# Minibinder swaps against regulatory protein RecX

The target was regulatory protein RecX from Thermodesulfobacteriales.

Target sequence: MTFDDEREKPSWREIDKMRDRSAHTRNRRDETALESALKDKWVKERYLKEVEKLFAGKKGTPEHDKALSRIHKSYGTNRFNKAVRDYVKEYGIPEDWGTLILLLDHKDAEIVCEAMKALKGLYPSKGPVEKQGFLSKVRVLSITAKSEKIQEEAMALLDELRA

Starting binder sequence: MRLTRAERRRERQFGRPYRHLSARERMRELKREAREALARAEANGGPLSPRDQEFLDYAWEEAWRDWRERRARRAR

Predicted structure:
């Protein structure tokens, strides 16, 4: 029986206990101090790596990094559109600015529009050079796109982000 | 339809080659030149030049006007 239908997640009580206990791990053993410290270090490192995998999902794997790299390596070639579709099929829209900028050149209007939405979300956190490059690409898209969907999204974005 | 002072200046600066063209022909040429402006910026690894920025302002205004006209025709 679960109260949130999420039995596989630790309960809030278990999370609270872990925070309280782990904040001051001063338990000592009769082992030598050096042996104990090395053992604790290895256990912590493995635990942290498992936690990172749990929260990162597929995007924390070498397979993901290779797929992301294929997008960058294929940019400007006839393999780019497939590399992006393969990535998005498996992992969804990329999360990093640099890859999202490349996706604005994809032929699939849905992918371009999703990339623009993601870039808009990241925009406030970016520096002036990154912002200027993005706005230049979106402005050209609003002029040149054959898809009315892309054109309308680009024009709306520029109107919203006037600077 | 009144243009701002900046819009009139851009029309004088950039508009002459396009005045004889139909709306469709004008947009085709503006699209070509807009792609070239972006290509120059990308090759330079930096921002658009001031002149290319002003041209894109002109081209964006024309594209926006064209979009509104197309939408208005559909609503009729």
């Amino acid at each position: 029986m679960t109260f949130d239908d999420e039995r596989e997640k630790p309960s809030w009580r278990e999370i609270d206990k872990m925070r309280d206990r782990s904040a001051h791990t001063r338990n000592r053993r009769d082992e030598t101090a050096l042996e104990s410290a090395l053992k604790d270090k290895w256990v912590k490192e493995r635990y942290l790596k498992e936690v990172e995998k749990l929260f990162a999902g597929k995007k924390g794997t070498p397979e993901h990094d290779k797929a992301l790299s294929r997008i960058h390596k294929s940019y400007g070639t006839n393999r780019f559109n497939k590399a992006v579709r393969d990535y998005v099929k498996e992992y969804g829209i990329p999360e990093d600015w640099g890859t999202l900028i490349l996706l604005l050149d994809h032929k699939d209007a849905e992918i371009v529009c999703e990339a623009m939405k993601a870039l808009k979300g990241l925009y406030p956190s970016k520096g002036p050079v990154e912002k200027q490059g993005f706005l230049s690409k979106v402005r050209v898209l609003s002029i040149t796109a054959k898809s009315e969907k892309i054109q309308e999204e680009a024009m709306a974005l520029l109107d919203e982000l006037r600077a | 339809m009144r243009l701002t002072r900046a819009e009139r200046r851009r029309e004088r600066q950039f508009g002459r080659p396009y005045r004889h063209l139909s709306a469709r022909e004008r947009m085709r040429e503006l699209k070509r030149e807009a792609r070239e402006a972006l290509a120059r910026a990308e090759a330079n690894g930096g921002p658009l030049s001031p002149r290319d920025q002003e041209f894109l302002d002109y081209a964006w205004e024309e594209a926006w006007r064209d979009w509104r006209e197309r939408r208005a025709r559909r609503a009729r």

Every structure and every change in binding was predicted, not measured.

## Round 1: Trp60 to Phe

The binder with Trp60 to Phe was a stronger predicted hit than the starting design, which served as the first reference. In the binder's third helix, Trp60 had rested against target Arg139 and Leu158. Phe60 kept Leu158 and met Ser142 and Ile143 in place of Arg139, while binder Trp67 picked up target Gln151. The smaller aromatic ring may have fitted this largely nonpolar patch better. The variant became the reference.

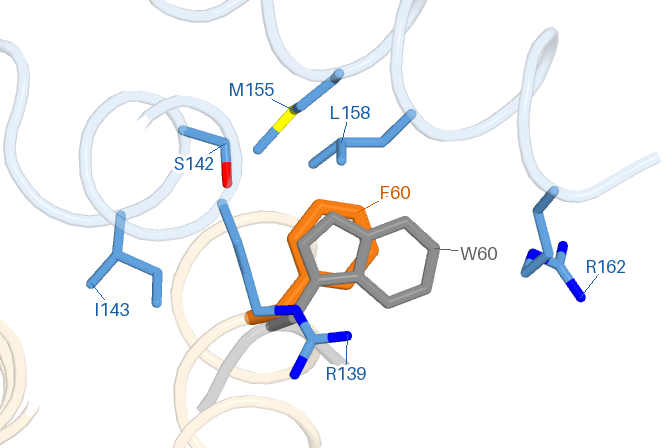
Trp60 to Phe, with the old side chain in gray, the new one in orange, and target residues including Arg139, Ser142, Ile143 and Leu158 in blue. Here and below, any dashes link polar atoms that lie close in one sampled model; the text follows the consensus of the predictions, so the two can differ.

## Round 2: Asp57 to Ile

Built into the reference, Asp57 to Ile loosened predicted binding sharply. Asp57, in the third helix, had formed a salt bridge with target Arg139, and the variant could not be placed reliably on the target. Isoleucine cannot pair with a positive charge, so losing the bridge was a plausible cause. The swap was dropped.

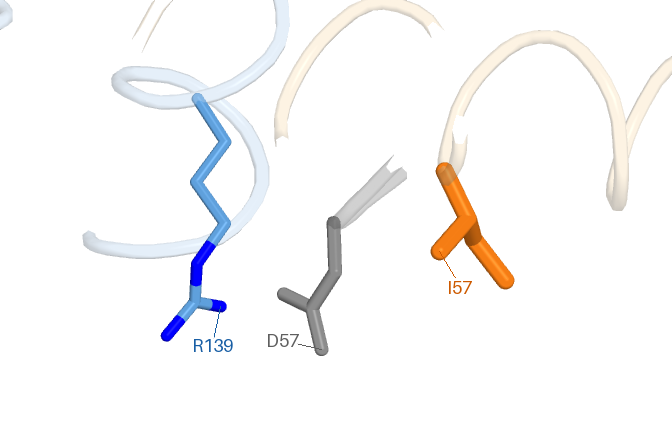
Asp57 to Ile beside target Arg139.

## Round 3: Ala59 to Val and Arg71 to Lys

The predicted outcome for Ala59 to Val with Arg71 to Lys, both in the third helix, was a gain over the reference. Val59 lay against target Ile143 as alanine had, whereas Lys71 made no lasting contact to replace the salt bridge from Arg71 to target Glu152.

The binder also shifted on the target. Its Lys31 left target Thr144 and hydrogen-bonded to Gln151, its Leu38 moved from target Lys137 to Thr144, its Trp64 reached target Asp159, and its Ala34 lost target Ile143. This new seating may have supplied the gain, but the round could not assign it to either swap. Both were carried forward.

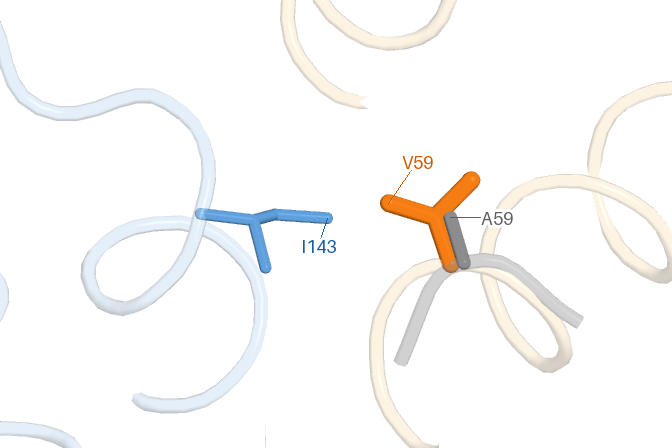
Ala59 to Val beside target Ile143, with the old binder laid onto the new pose.

## Round 4: Phe60 to Leu and Ala63 to Gly

With Phe60 to Leu and Ala63 to Gly, the binder was expected to grip far more loosely than the reference. Phe60 had been lying against target Arg139, Met155 and Leu158, while Ala63, a turn along the helix, grazed target Ile143 and Met155. No dependable bound structure emerged. Leucine lacks the flat ring and glycine tends to destabilize helices, so either could have contributed. Neither was kept.

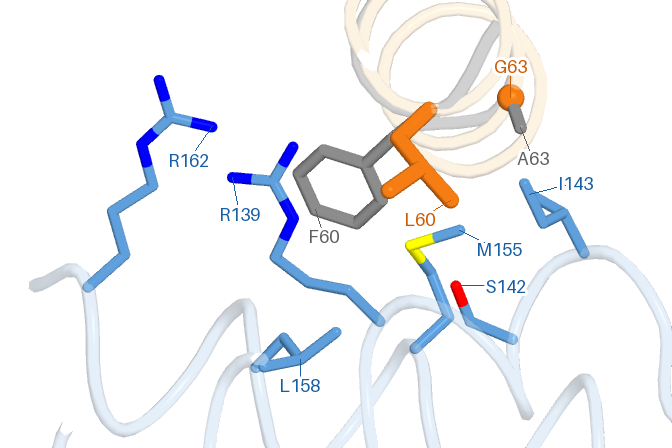
Phe60 to Leu and Ala63 to Gly, laid onto the earlier pose near target Arg139, Ile143, Met155 and Leu158.

## Round 5: Ala63 to Tyr

With Ala63 to Tyr, computed binding deteriorated greatly versus the reference. Where alanine had only brushed target Ile143 and Met155, tyrosine pressed against Ser142 and Met155. In the binder's second helix, Lys31 lost its hydrogen bond to target Gln151, Arg35 lost its hydrogen bond to the backbone of target Thr144, and Leu38 came away from that threonine. The bulky ring probably wedged the surfaces apart. Ala63 stayed.

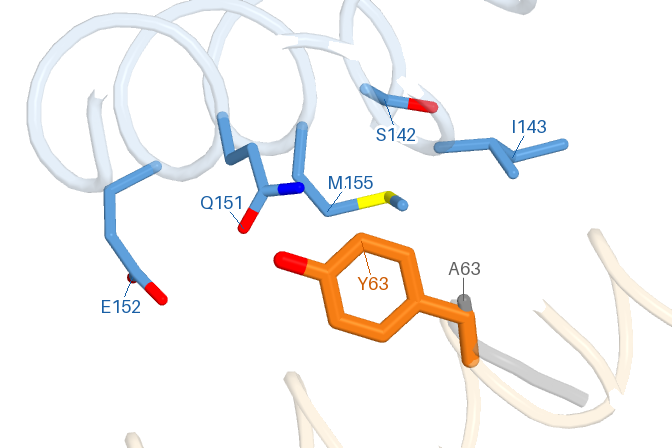
Ala63 to Tyr among target Ser142, Ile143, Gln151 and Met155.

## Round 6: Trp67 to Asn

For Trp67 to Asn, the prediction was much weaker binding than the reference. From the third helix, Trp67 had hydrogen-bonded to target Glu152 and covered Met155, Ala156 and Asp159. Asparagine reached only Met155, and binder Arg35 lost its hydrogen bond to the target Thr144 backbone. A short polar side chain apparently could not replace a ring's broad coverage of this target helix. The swap was discarded.

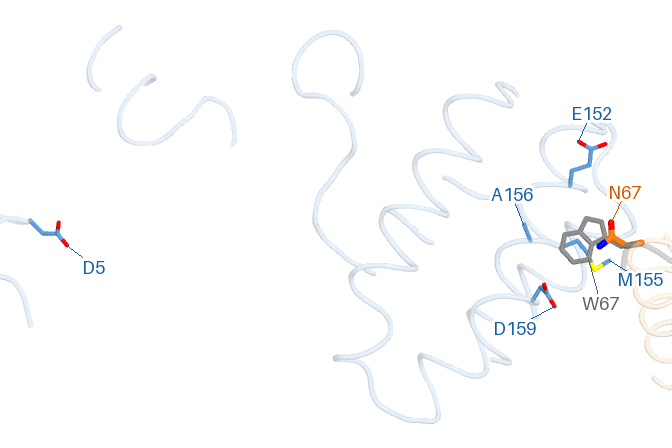
Trp67 to Asn near target Glu152, Met155, Ala156 and Asp159.

## Round 7: Leu38 to Phe and Phe60 to Leu

The binder with Leu38 to Phe and Phe60 to Leu was a far weaker predicted hit than the reference. Leu38 had touched target Thr144, and Phe60 had contacted target Arg139, Met155 and Leu158. The variant's position on the target was uncertain. Sharing Leu60 with round 4 cast suspicion on the loss of that ring, although crowding by Phe38 could not be excluded. The reference was unchanged.

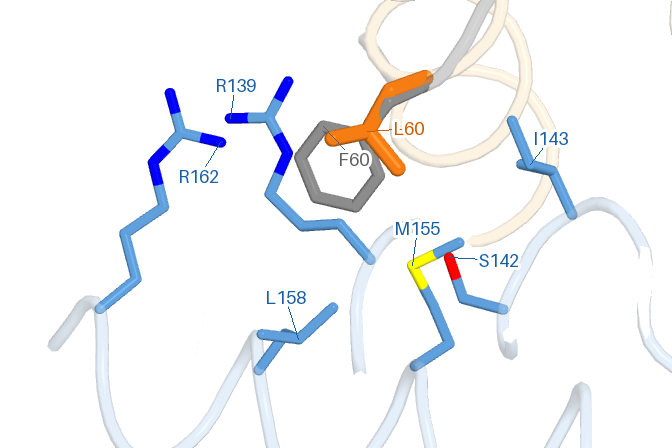
Phe60 to Leu, laid onto the earlier pose near target Arg139, Met155 and Leu158.

## Round 8: Arg68 to Leu

Introduced into the reference, Arg68 to Leu tightened modelled binding. Arg68, in the third helix, had only skimmed target Asp159, and Leu68 had no consistent partner on the target. Binder Arg35 also lost its hydrogen bond to the target Thr144 backbone, so the contacts did not explain the gain. The variant became the reference.

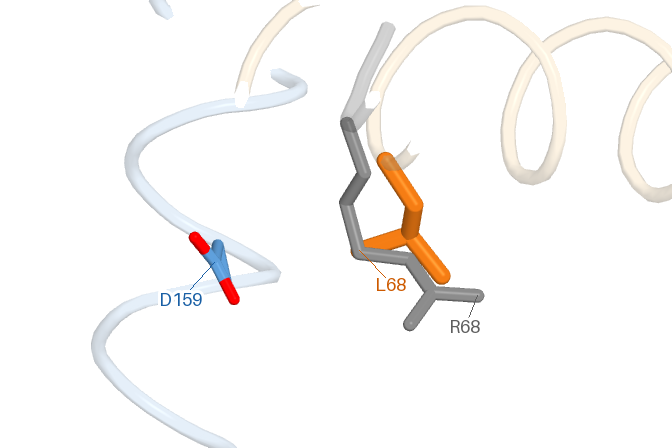
Arg68 to Leu near target Asp159.

## Round 9: Arg2 to Lys and Trp67 to Tyr

Against the reference, the predicted outcome for Arg2 to Lys with Trp67 to Tyr was a wash. Binder position 2, in a loop, made no stable target contact with either side chain. Tyr67 kept tryptophan's contacts with target Met155 and Ala156, reached Glu152 and Asp159, and hydrogen-bonded to Asp159. The added contacts brought no evident advantage, and the pair was set aside.

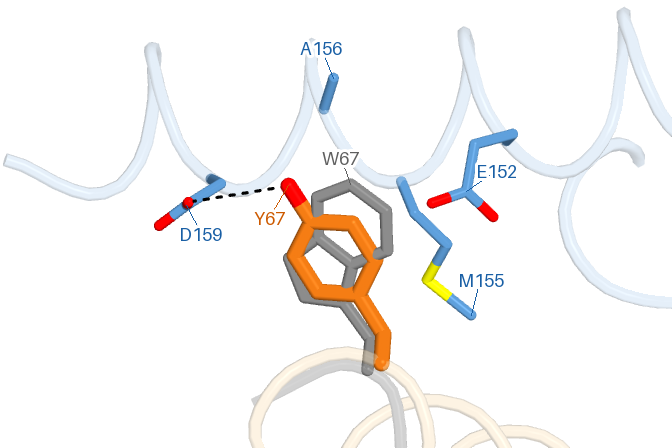
Trp67 to Tyr with target Glu152, Met155, Ala156 and Asp159.

## Round 10: Trp67 to Tyr

With Trp67 to Tyr alone, the binder was expected to grip about as tightly as the reference. Tyrosine again kept target Met155 and Ala156, added Glu152, and hydrogen-bonded to Asp159. Its hydroxyl may have compensated for its smaller ring. The matching result suggested that Lys2 had mattered little in round 9. The reference retained Trp67.

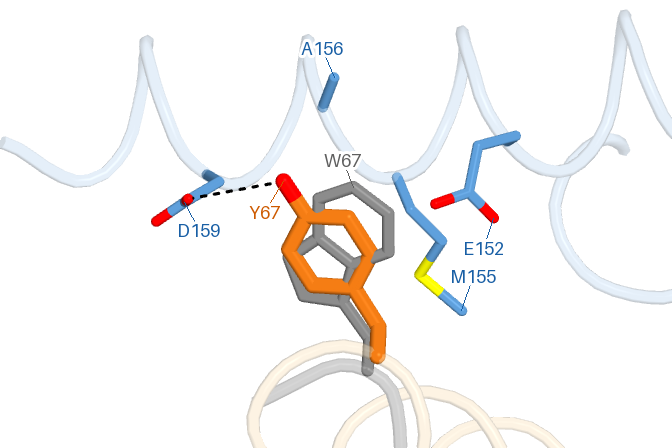
Trp67 to Tyr beside target Glu152, Met155, Ala156 and Asp159.

## Round 11: Phe60 to Asn and Ala63 to Phe

With Phe60 to Asn and Ala63 to Phe, computed binding fell far below that of the reference. Phe60 had nestled among target Arg139, Ile143, Met155 and Leu158, with binder Ala63 lightly touching Ile143 and Met155. The variant had no trustworthy placement. Asparagine removed nonpolar surface, and Phe63 may have crowded the interface as suspected for tyrosine, but their effects could not be separated. Both were dropped.

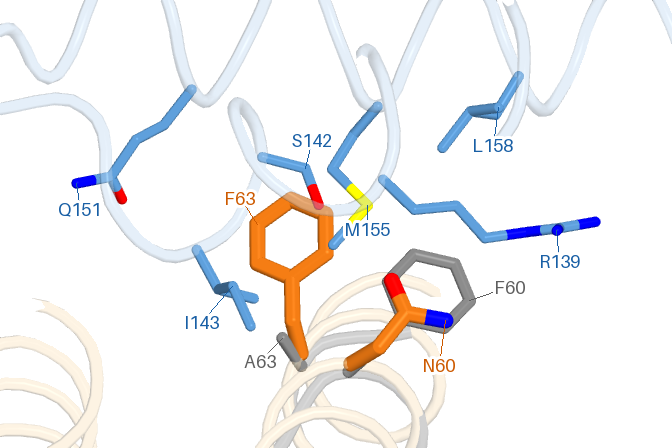
Phe60 to Asn and Ala63 to Phe, laid onto the earlier pose near target Arg139, Ile143, Met155 and Leu158.

## Round 12: Arg35 to Lys and Phe60 to Ile

For Arg35 to Lys with Phe60 to Ile, predicted binding was greatly weakened relative to the reference. Lys35 leaned on target Thr144 just as arginine had. Ile60 held on to target Arg139 and Ile143 but lost Met155 and Leu158. This pointed to isoleucine being too short to span the patch, although neither swap was tried alone. The reference stood.

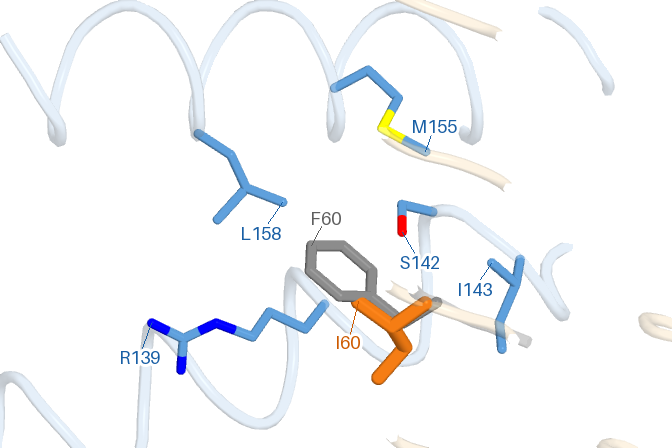
Phe60 to Ile among target Arg139, Ile143, Met155 and Leu158.

## Round 13: Phe60 to Trp

The binder with Phe60 to Trp, a return to the starting residue, was a weaker predicted hit than the reference. Tryptophan retained target Arg139, Ile143 and Leu158 but lost Met155. As in round 1, the larger ring seemed usable but less well matched to the site's shape. Phe60 remained.

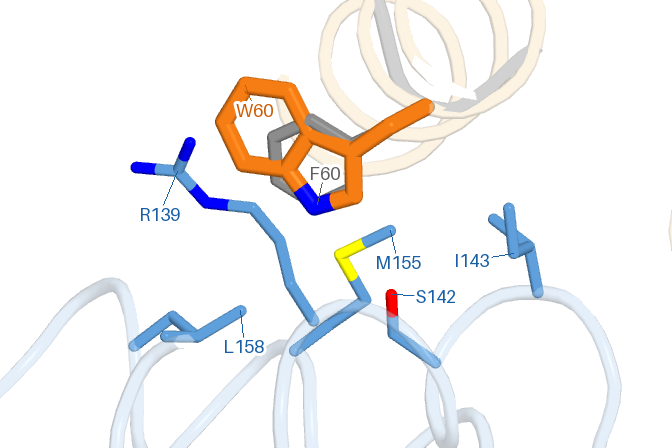
Phe60 to Trp near target Arg139, Ile143, Met155 and Leu158, with the old binder laid onto the new pose.

## Round 14: Lys71 to Gln

Placed in the reference, Lys71 to Gln roughly preserved modelled binding. By this stage Lys71 had a salt bridge with target Asp159, whereas glutamine made no persistent contact. The bridge apparently contributed little, as is common for charge pairs exposed to water. Lys71 was retained.

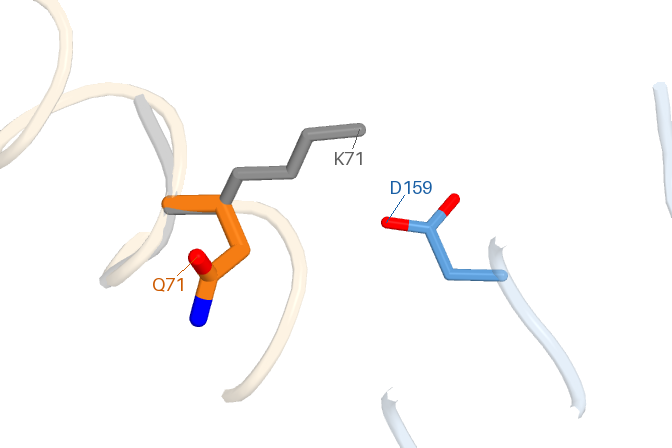
Lys71 to Gln beside target Asp159.

## Round 15: Val59 to Ala

The predicted result for Val59 to Ala was about even with the reference. Alanine only grazed target Ile143, where valine had sat against it, and binder Phe60 lost that residue. In exchange, binder Ala34 reached Ile143 and binder Arg35 hydrogen-bonded to the backbone of target Thr144 and Ala145, perhaps offsetting the loss.

This reversal hinted that the gain in round 3 owed more to replacing Arg71, although the binder had since acquired Leu68. Val59 stayed.

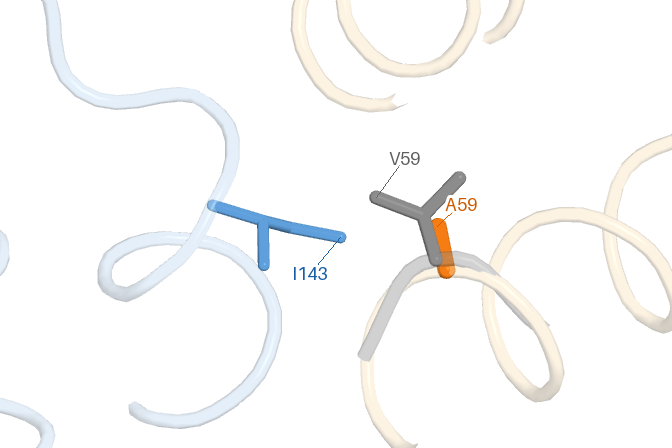
Val59 to Ala beside target Ile143.

## Round 16: Phe60 to Lys

Once Phe60 to Lys was made, the binder was expected to hold the target far more loosely than the reference. The ring had spanned target Arg139, Ile143, Met155 and Leu158, and no convincing bound arrangement was found with lysine. A positive charge was probably unwelcome among nonpolar side chains and next to an arginine. The swap was dropped.

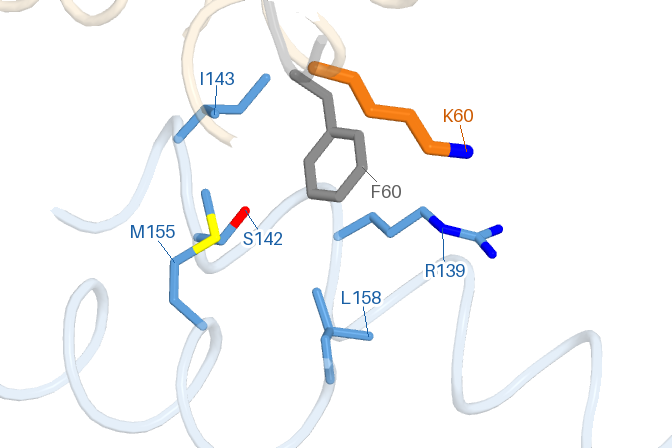
Phe60 to Lys, laid onto the earlier pose near target Arg139, Ile143, Met155 and Leu158.

## Round 17: Glu62 to Val and Trp67 to Tyr

With Glu62 to Val and Trp67 to Tyr, computed binding improved over the reference. Position 62, in the third helix, had no regular target contact before or after. Trp67 had covered target Met155 and Ala156, while Tyr67 covered Met155 and Asp159.

Since Tyr67 alone had made little difference in round 10, the gain appeared to need Val62, either by itself or together with the tyrosine. The contacts did not show why. Both swaps were kept.

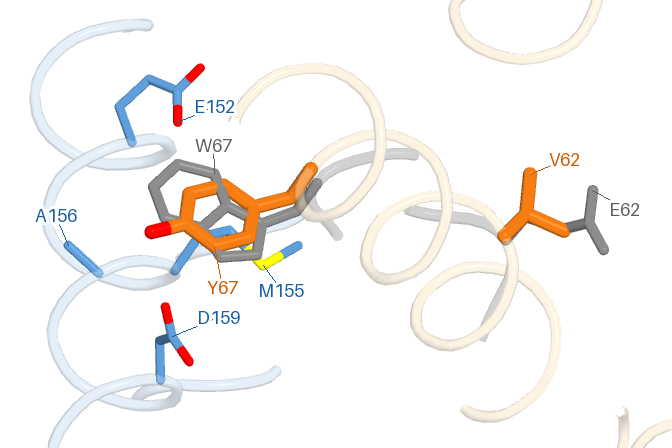
Trp67 to Tyr and Glu62 to Val, shown with target Glu152, Met155, Ala156 and Asp159.

## The combined swaps

The round 17 design was the best overall, with far better predicted binding than the start and a confidently modelled interface. It carried Ala59 to Val, Trp60 to Phe, Glu62 to Val, Trp67 to Tyr, Arg68 to Leu and Arg71 to Lys.

Final binder sequence: MRLTRAERRRERQFGRPYRHLSARERMRELKREAREALARAEANGGPLSPRDQEFLDYVFEVAWRDYLERKARRAR

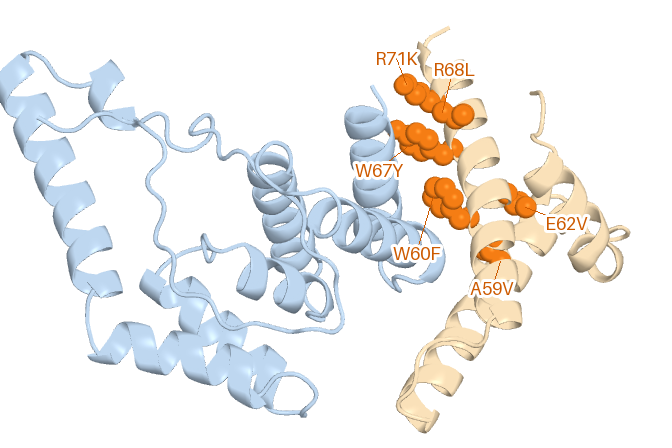
The whole final complex, with the target in pale blue, the binder in pale orange, and side chains that differ from the start as orange spheres.

## What the predictions favored against RecX

The predictions favored a binder helix that laid aromatic side chains across the target surface around Ile143, Met155 and Leu158. The clearest preference was for phenylalanine at binder position 60, which reached those residues and target Arg139. Tryptophan there was worse and lysine far worse. Leucine, isoleucine and asparagine appeared only in paired swaps, all with much weaker predicted binding. Binder position 67 favored a ring over target Met155, either tryptophan or tyrosine, while position 63 did best as a small alanine.

Around this core, binder Trp64, which was never varied, lay against target Met155, Leu158, Asp159 and Arg162. From the second helix, Lys31 hydrogen-bonded to target Gln151, and Arg35 and Leu38 rested on target Thr144. Binder Arg70 and Lys71 paired with target Glu152 and Asp159, respectively. Glutamine served about as well at position 71, as did alanine at 59. Positions 62 and 68 were linked to predicted gains despite making no lasting target contact.

The swaps to avoid, by these predictions, were those that removed the ring at position 60 or 67, put a bulky ring at 63, or replaced Asp57 with isoleucine, although that aspartate's early salt bridge was absent from the final interface.